# Nanobody substitutions against a GyrI-like domain-containing protein from Bacillales

Target sequence: MHRRLSDIPSVVSPEILLGLSYHAKLGGKGFTHYAAVKVANINKIPDHMVSLSVPKLTYAQTEHNKGQSVKHSYDNLYEWIRNEGYQENNVDGLTHFEQYPMKQDPYDTDPEFTILVPVTK

Starting nanobody (VHH): QVQLQESGGGLVQAGGSLRLSCKASGISFGNVITTWYRQAPGKERELVALIERSGLTSTVDSVKGRFTISRDNVQNTVYLEMNNLKPEDTAVYYCNALLPASGVEYWGQGTQVTVSS

Backbone model:
Amino acid sequence: MHRRLSDIPSVVSPEILLGLSYHAKLGGKGFTHYAAVKVANINKIPDHMVSLSVPKLTYAQTEHNKGQSVKHSYDNLYEWIRNEGYQENNVDGLTHFEQYPMKQDPYDTDPEFTILVPVTK
Amino acid sequence: QVQLQESGGGLVQAGGSLRLSCKASGISFGNVITTWYRQAPGKERELVALIERSGLTSTVDSVKGRFTISRDNVQNTVYLEMNNLKPEDTAVYYCNALLPASGVEYWGQGTQVTVSS
Repeated sequence: MHRRLSDIPSVVSPEILLGLSYHAKLGGKGFTHYAAVKVANINKIPDHMVSLSVPKLTYAQTEHNKGQSVKHSYDNLYEWIRNEGYQENNVDGLTHFEQYPMKQDPYDTDPEFTILVPVTK
Repeated sequence: QVQLQESGGGLVQAGGSLRLSCKASGISFGNVITTWYRQAPGKERELVALIERSGLTSTVDSVKGRFTISRDNVQNTVYLEMNNLKPEDTAVYYCNALLPASGVEYWGQGTQVTVSS
């Protein structure tokens, strides 16, 4: 994504790299992960890229900092969701959503990022 | 340098069990999405089981109840425990690690599993 950012027209928030994870229901059809950037419109799709549309959703979120356990950050967020009376809202198989600083090395093996889980009350 | 190394494959009779291991260096399994794939001769590579960084697991229906994926963060190893093996499970099994921020995948060399009838 970093090498190709200039190839993408209409980027809205170039400082944010998105990570979207989609699960087929009940493990039957597999798992898809996208590294993406947000765009204002889809007029031209660069070679070897795809577009996807994410409906407006409500999210519970938390910050994950370098050196923290990723599992622990997710566990804490899911615990908060349950304690506050929310339920997960996995529209079209989207289970979670992450935001990474574009300045951060995408190959960093101990990254910081924001975790977002779609929810309903 | 990220490296994944599978082990534990071999020849086993139908109904038998094997445990595959994938040991990583240069990356922690706690920071990647880890998937076991398999590829039989003449077939496309297919997902078998996955474990997310959160620890949530999933398996495909054809192996549900027979295969279990697990992770040991202290030894930095992911396992695939395979029980009640069938001849159709014969394949090369690959460990895959996905780094979510880049979308980059790292692959092991594969380990052969052969199930005789």

The nanobody contacts the target through all three complementarity-determining regions (CDRs). CDR1 meets target loop residues Phe31 and Thr109. CDR2 spans target His23 and Phe31, helical Val70 and Tyr74, and strand residues Glu98 and Tyr100. CDR3 lies against target His33, Tyr100, Pro106 and Tyr107.

All structures and binding outcomes here are computed, and none is measured experimentally. Numbering runs sequentially along each chain, without an antibody scheme. Substitutions are always in the binder, and each mutant derives from the best design so far.

## p.Leu50Arg/p.Ser54Tyr

In CDR2, Leu50 rests against target Phe31 and Ser54 against target Tyr74. Predicted binding by this mutant resembles that of the starting design, which is retained.

Arg50 still meets Phe31, and Tyr54 reaches target Lys71, Tyr74 and His96. Hydrogen bonds from binder Glu52 and Arg53 to target His23 and Tyr100 disappear, possibly offsetting the added contact.

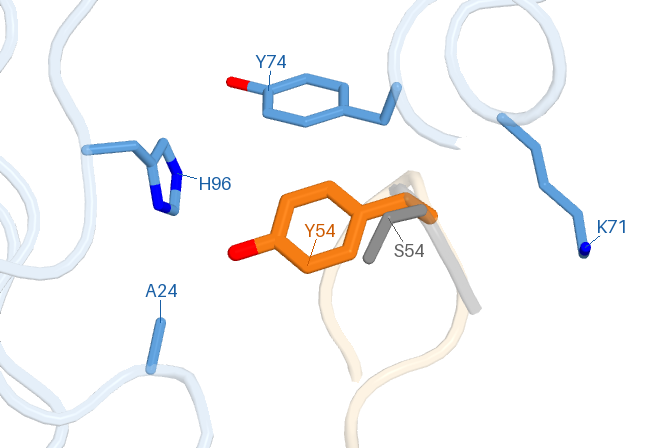
Close-up of p.Ser54Tyr (old side chain gray, new orange) with target Lys71, Tyr74 and His96 (blue). In every panel, a dashed line is a polar contact in that particular model; a bond that most other predictions lack is treated as absent in the text.

## p.Asn31Leu

CDR1 Asn31 contacts target Thr109 and hydrogen-bonds to its backbone. The prediction is that binding goes up, and the substitution is carried forward.

Leu31 gives up that bond but touches both Thr109 and target Pro111. Binder Arg53 gains target Phe113 while losing its bond to target Tyr100. The threonine methyl and proline ring probably suit an aliphatic neighbor better than an amide.

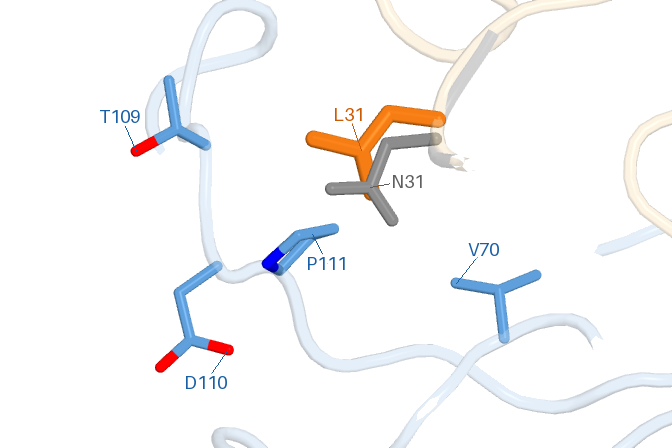
Close-up of p.Asn31Leu with target Thr109 and Pro111.

## p.Ser54Gly

CDR2 Ser54 lies against target Tyr74. The mutant's computed affinity matches that of the best design so far, which stays unchanged.

Gly54 only grazes target Lys71, Tyr74 and Asp75, suggesting that the serine side chain contributes little.

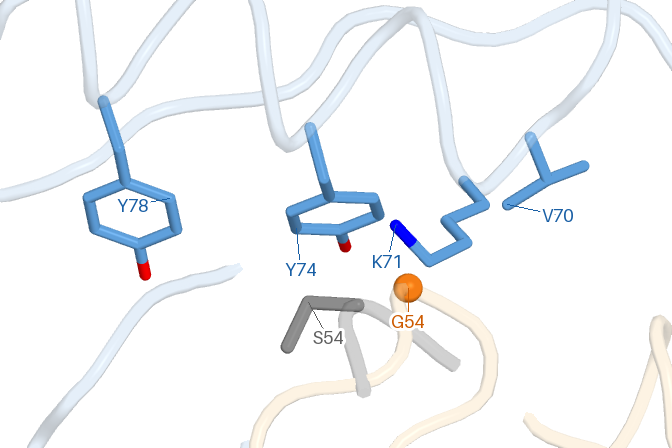
Close-up of p.Ser54Gly with target Lys71 and Tyr74.

## p.Ser28Ile/p.Ser102Gly

CDR1 Ser28 has no persistent target contact, while CDR3 Ser102 touches target Pro106 and Tyr107. Set against the best design so far, the mutant is indistinguishable in predicted binding and is not kept.

Ile28 reaches target Thr109, but Gly102 scarcely meets the target, and binder Val104 loses Tyr107. A gain in CDR1 may cancel a loss in CDR3.

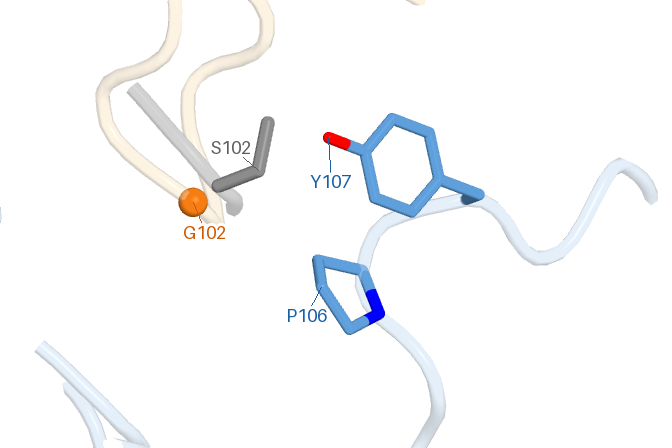
Close-up of p.Ser102Gly with target Pro106 and Tyr107.

## p.Arg53His/p.Leu98Thr

CDR2 Arg53 forms a salt bridge with target Glu98 and contacts target Val70 and Phe113. CDR3 Leu98 touches target His33. With these substitutions, the best design so far is expected to remain the better binder.

His53 keeps Val70, loses Phe113 and replaces the salt bridge with a hydrogen bond. Thr98 loses lasting contact. Either the missing charge pair or the reduced packing could explain the decline.

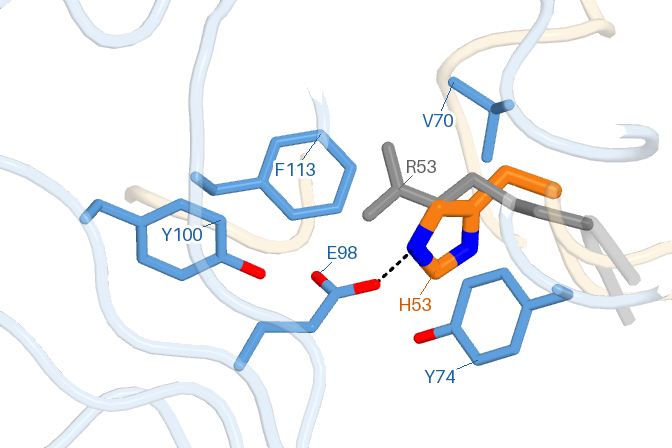
Close-up of p.Arg53His with target Val70, Glu98 and Phe113.

## p.Ser58Asn/p.Ser102Ala

CDR2 Ser58 hydrogen-bonds to target His23, and CDR3 Ser102 contacts target Pro106 and Tyr107. Predicted binding surpasses that of the best design so far, and both substitutions are adopted.

Asn58 only brushes His23, while Ala102 keeps both of the serine's partners. A methyl group may suit those rings better than a hydroxyl, but neither substitution is tested alone.

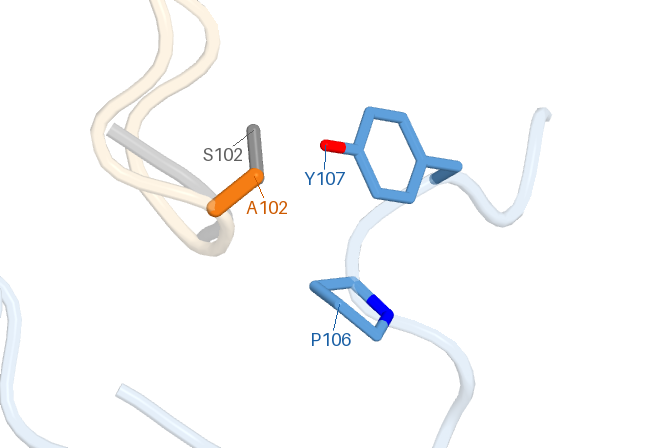
Close-up of p.Ser102Ala with target Pro106 and Tyr107.

## p.Leu50Phe

CDR2 Leu50 now sits against target His23 and Phe31. Computed binding drops sharply with this substitution, which is discarded.

The nanobody adopts a different pose, with Phe50 against target Lys71 and His72. Because flexible arginine was tolerated here alongside Tyr54, the likely obstacle is the rigid ring rather than size alone.

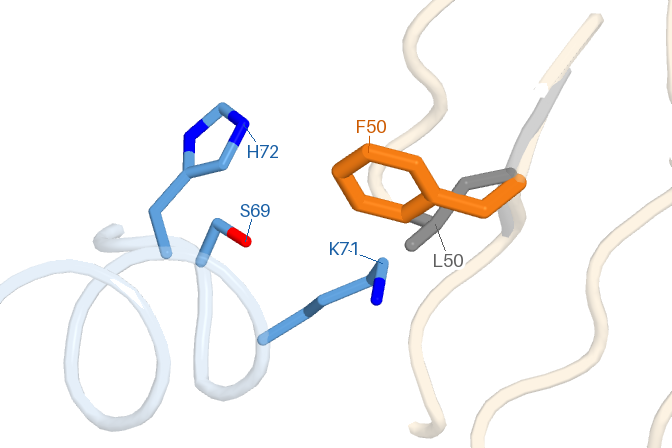
Close-up of p.Leu50Phe with target Lys71 and His72, the old binder laid onto the new pose.

## p.Pro100Gln/p.Tyr106Phe

In CDR3, Pro100 contacts target His33 and hydrogen-bonds to it through its own backbone, while Tyr106 grazes target Tyr107. Modelled affinity decreases relative to the best design so far, so neither substitution is kept.

Gln100 bonds to the backbone of target Leu20 and Tyr34, and Phe106 remains peripheral. Binder Glu52 trades its bonds to target His23 and His96 for one to His33. Removing proline may loosen CDR3 and disturb neighboring contacts.

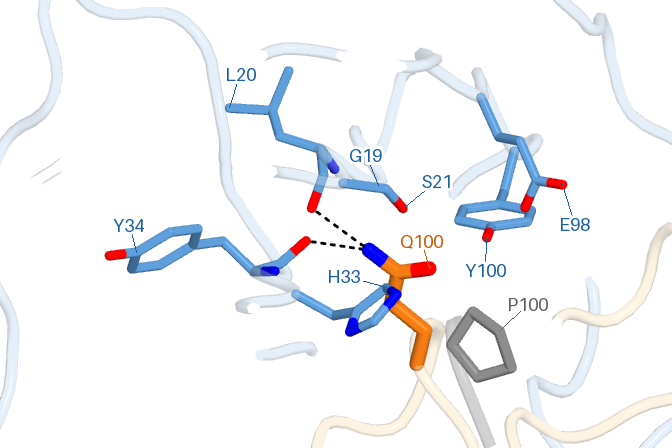
Close-up of p.Pro100Gln with target Leu20, His33 and Tyr34.

## p.Leu50Val/p.Ser54Gly

In CDR2, Leu50 touches target His23 and Phe31, and Ser54 touches target Tyr74. Compared with the best design so far, the mutant has superior predicted binding, and both substitutions go forward.

Val50 keeps Phe31, and Gly54 makes only glancing contact. Binder Glu52 gains Phe31 and a bond to target Ser21, though it loses one to target His96. Smaller side chains may let CDR2 settle better. The neutral result for p.Ser54Gly alone points toward Val50, although that test used an earlier background.

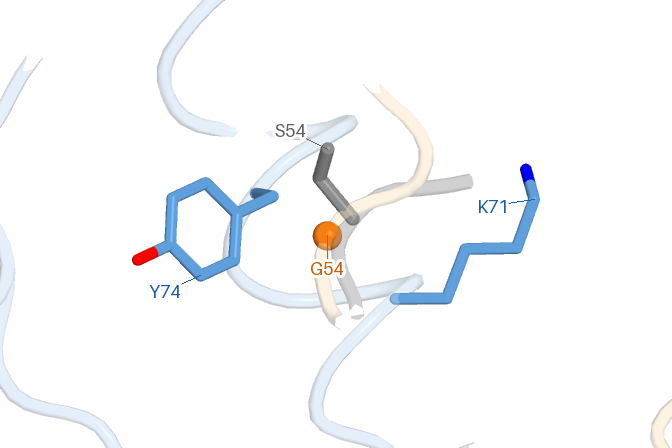
Close-up of p.Ser54Gly with target Lys71 and Tyr74.

## p.Ile33Glu/p.Leu56Ser

CDR1 Ile33 contacts target Phe31 and His33, and CDR2 Leu56 contacts target His23 and Thr95. With this pair, the best design so far is predicted to stay the better binder by a wide margin.

Glu33 retains only Phe31, Ser56 disengages, and binder Glu52 loses its bond to target Ser21. Burying a carboxylate beside an aromatic ring and removing leucine packing are both plausible costs.

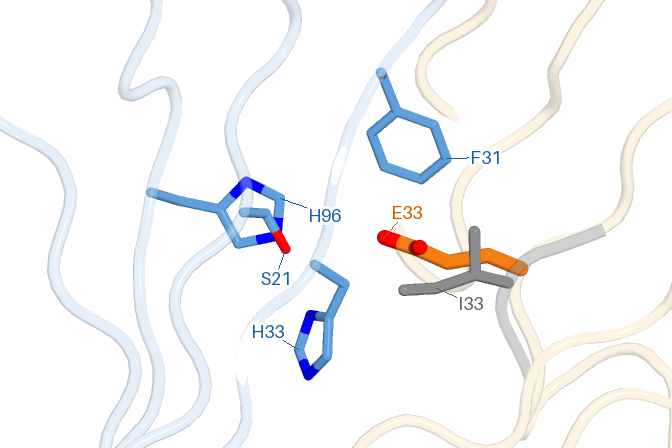
Close-up of p.Ile33Glu with target Phe31 and His33.

## p.Gly30Asn/p.Arg53Gly

CDR1 Gly30 skims target Val70, while CDR2 Arg53 engages target Val70, Glu98 and Phe113. Predicted binding trails that of the best design so far, and the mutant is dropped.

Asn30 remains marginal, and Gly53 forfeits the salt bridge and nearly all packing. Together with the His53 mutant, this suggests that arginine matters, although both tests include another substitution.

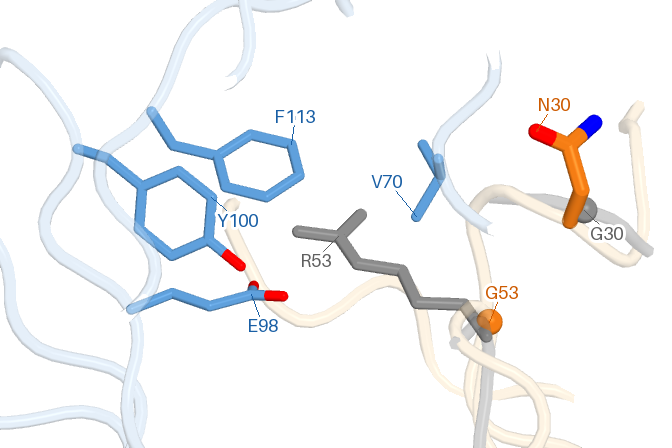
Close-up of p.Gly30Asn/p.Arg53Gly with target Val70, Glu98 and Phe113.

## p.Glu52Tyr

CDR2 Glu52 hydrogen-bonds to target Ser21 and His23 and lies against target Phe31 and His96. The prediction is that binding goes down, so glutamate stays.

Tyr52 touches Ser21 and His96 and bonds to the backbone of target Tyr22, but loses the original hydrogen bonds. This histidine-rich patch probably prefers a carboxylate to a bulky phenol.

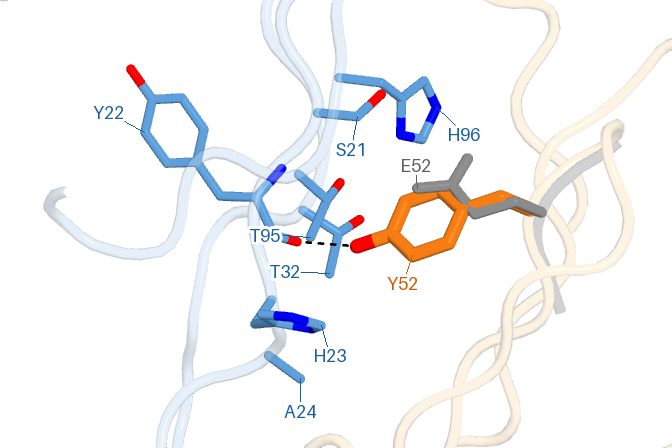
Close-up of p.Glu52Tyr with target Ser21, Tyr22, His23 and His96.

## p.Ala102Phe

CDR3 Ala102 rests against target Pro106 and Tyr107. Computed affinity falls relative to the best design so far, and alanine is retained.

Phe102 keeps Pro106 but exchanges Tyr107 for target His2. The ring seems too large to sit where serine and alanine fit.

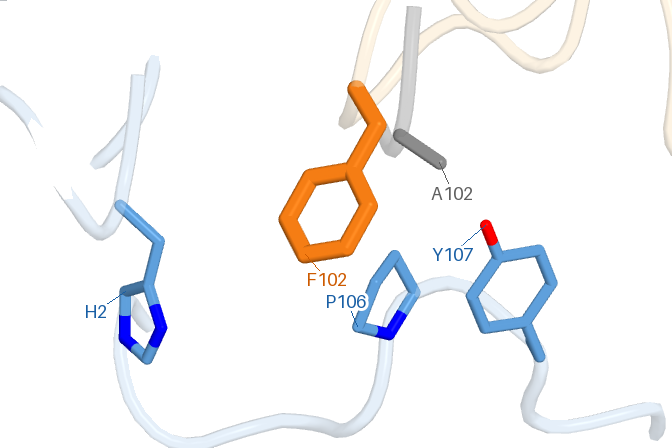
Close-up of p.Ala102Phe with target His2, Pro106 and Tyr107.

## p.Leu31Tyr/p.Gly54Ile

CDR1 Leu31 contacts target Thr109 and Pro111, and CDR2 Gly54 skims the target helix around Tyr74. Against the best design so far, predicted binding is far inferior, and the pair is discarded.

The pose shifts. Tyr31 trades Pro111 for target Val70, Ile54 meets Tyr74, and binder Glu52 and Arg53 both lose contacts. Crowding is a likely cause. Position 54 accepted tyrosine earlier, so any penalty there may reflect isoleucine's branched shape, but the two effects cannot be separated.

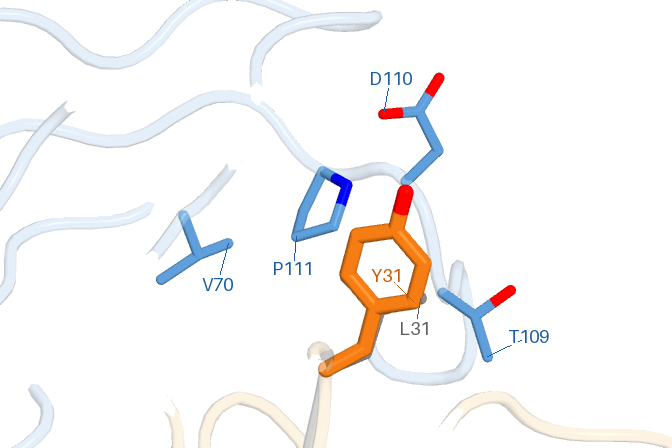
Close-up of p.Leu31Tyr with target Val70, Thr109 and Pro111.

## p.Glu52Leu/p.Leu56Gln

In CDR2, Glu52 bonds to target Ser21 and His23, and Leu56 touches target His23 and Thr95. If both are replaced, the best design so far is expected to remain the stronger binder, so it is retained.

Leu52 contacts target Phe31 and His96 but has no side-chain hydrogen-bonding group, and Gln56 moves to target Tyr78. Neither engages His23. The result is consistent with the earlier losses involving these positions.

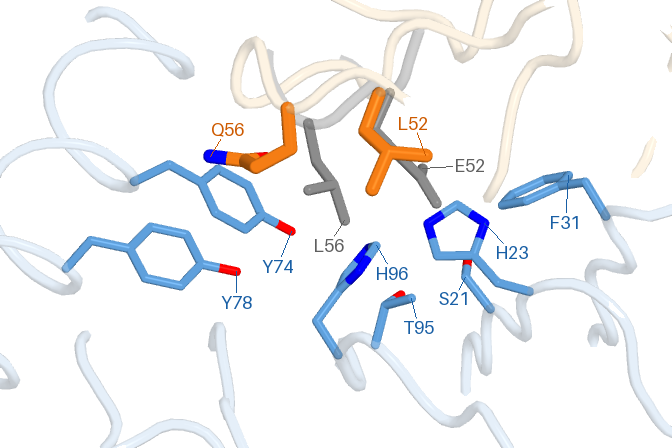
Close-up of p.Glu52Leu/p.Leu56Gln with target Ser21, His23, Phe31, Tyr78 and His96.

## p.Leu31Ile/p.Val104Arg

CDR1 Leu31 touches target Thr109 and Pro111, and CDR3 Val104 touches target Tyr107. Predicted binding exceeds that of the best design so far, and both substitutions are kept.

Ile31 retains only Thr109, and Arg104 lies against Tyr107. Arginine can form a cation–π interaction with tyrosine, but the contacts alone do not explain the gain or assign it to either substitution.

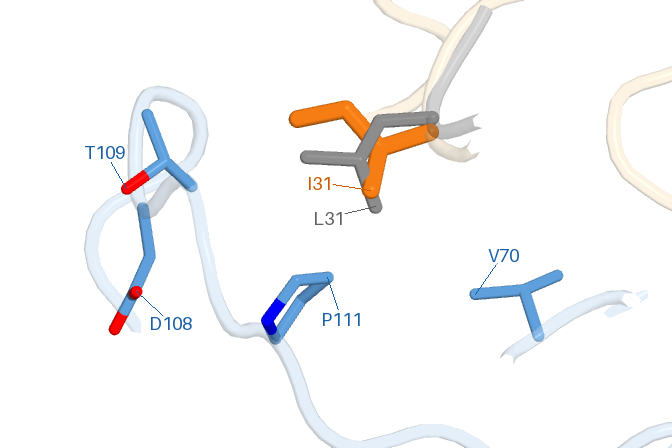
Close-up of p.Leu31Ile with target Thr109 and Pro111.

## Final design

The best design overall carries p.Asn31Ile/p.Leu50Val/p.Ser54Gly/p.Ser58Asn/p.Ser102Ala/p.Val104Arg. It is predicted to bind far better than the starting nanobody, and its interface is modelled with confidence.

Final sequence: QVQLQESGGGLVQAGGSLRLSCKASGISFGIVITTWYRQAPGKERELVAVIERGGLTNTVDSVKGRFTISRDNVQNTVYLEMNNLKPEDTAVYYCNALLPAAGREYWGQGTQVTVSS

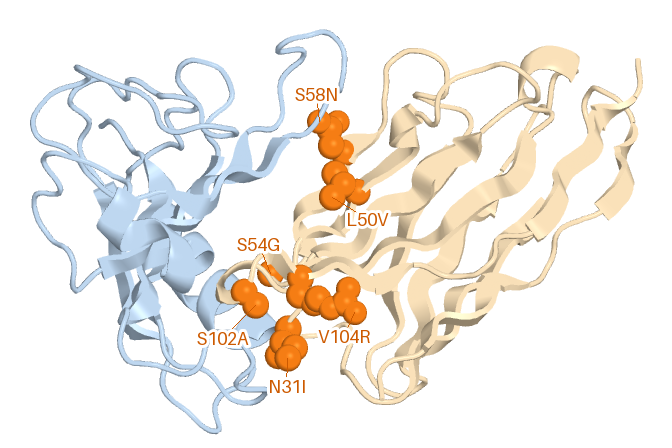
The final complex, with the target pale blue, the binder pale orange and side chains that differ from the start as orange spheres.

## What the target favors

The predictions favor a charged pair in CDR2: Glu52, hydrogen-bonded to target Ser21 and His23, and Arg53, bridging to target Glu98 and contacting target Val70, Tyr100 and Phe113. Every mutant replacing either has weaker predicted binding.

Around this pair, aliphatic side chains are favored. Binder Ile33, Val50 and framework Leu47 surround target Phe31, Leu56 covers target His23 and Thr95, and leucine or isoleucine at position 31 meets target Thr109. In CDR3, the favored arrangement keeps Pro100, places Leu98 on target His33, and sets Leu99, Ala101, a small Ala102 and Arg104 along the target's Pro106–Tyr107 loop. Binder position 54 needs no side chain.

The predictions argue most directly against aromatic rings at binder positions 50, 52 and 102. Paired substitutions also caution against tyrosine at 31, isoleucine at 54, glutamine at 100 and polar residues at 33, 56 and 98.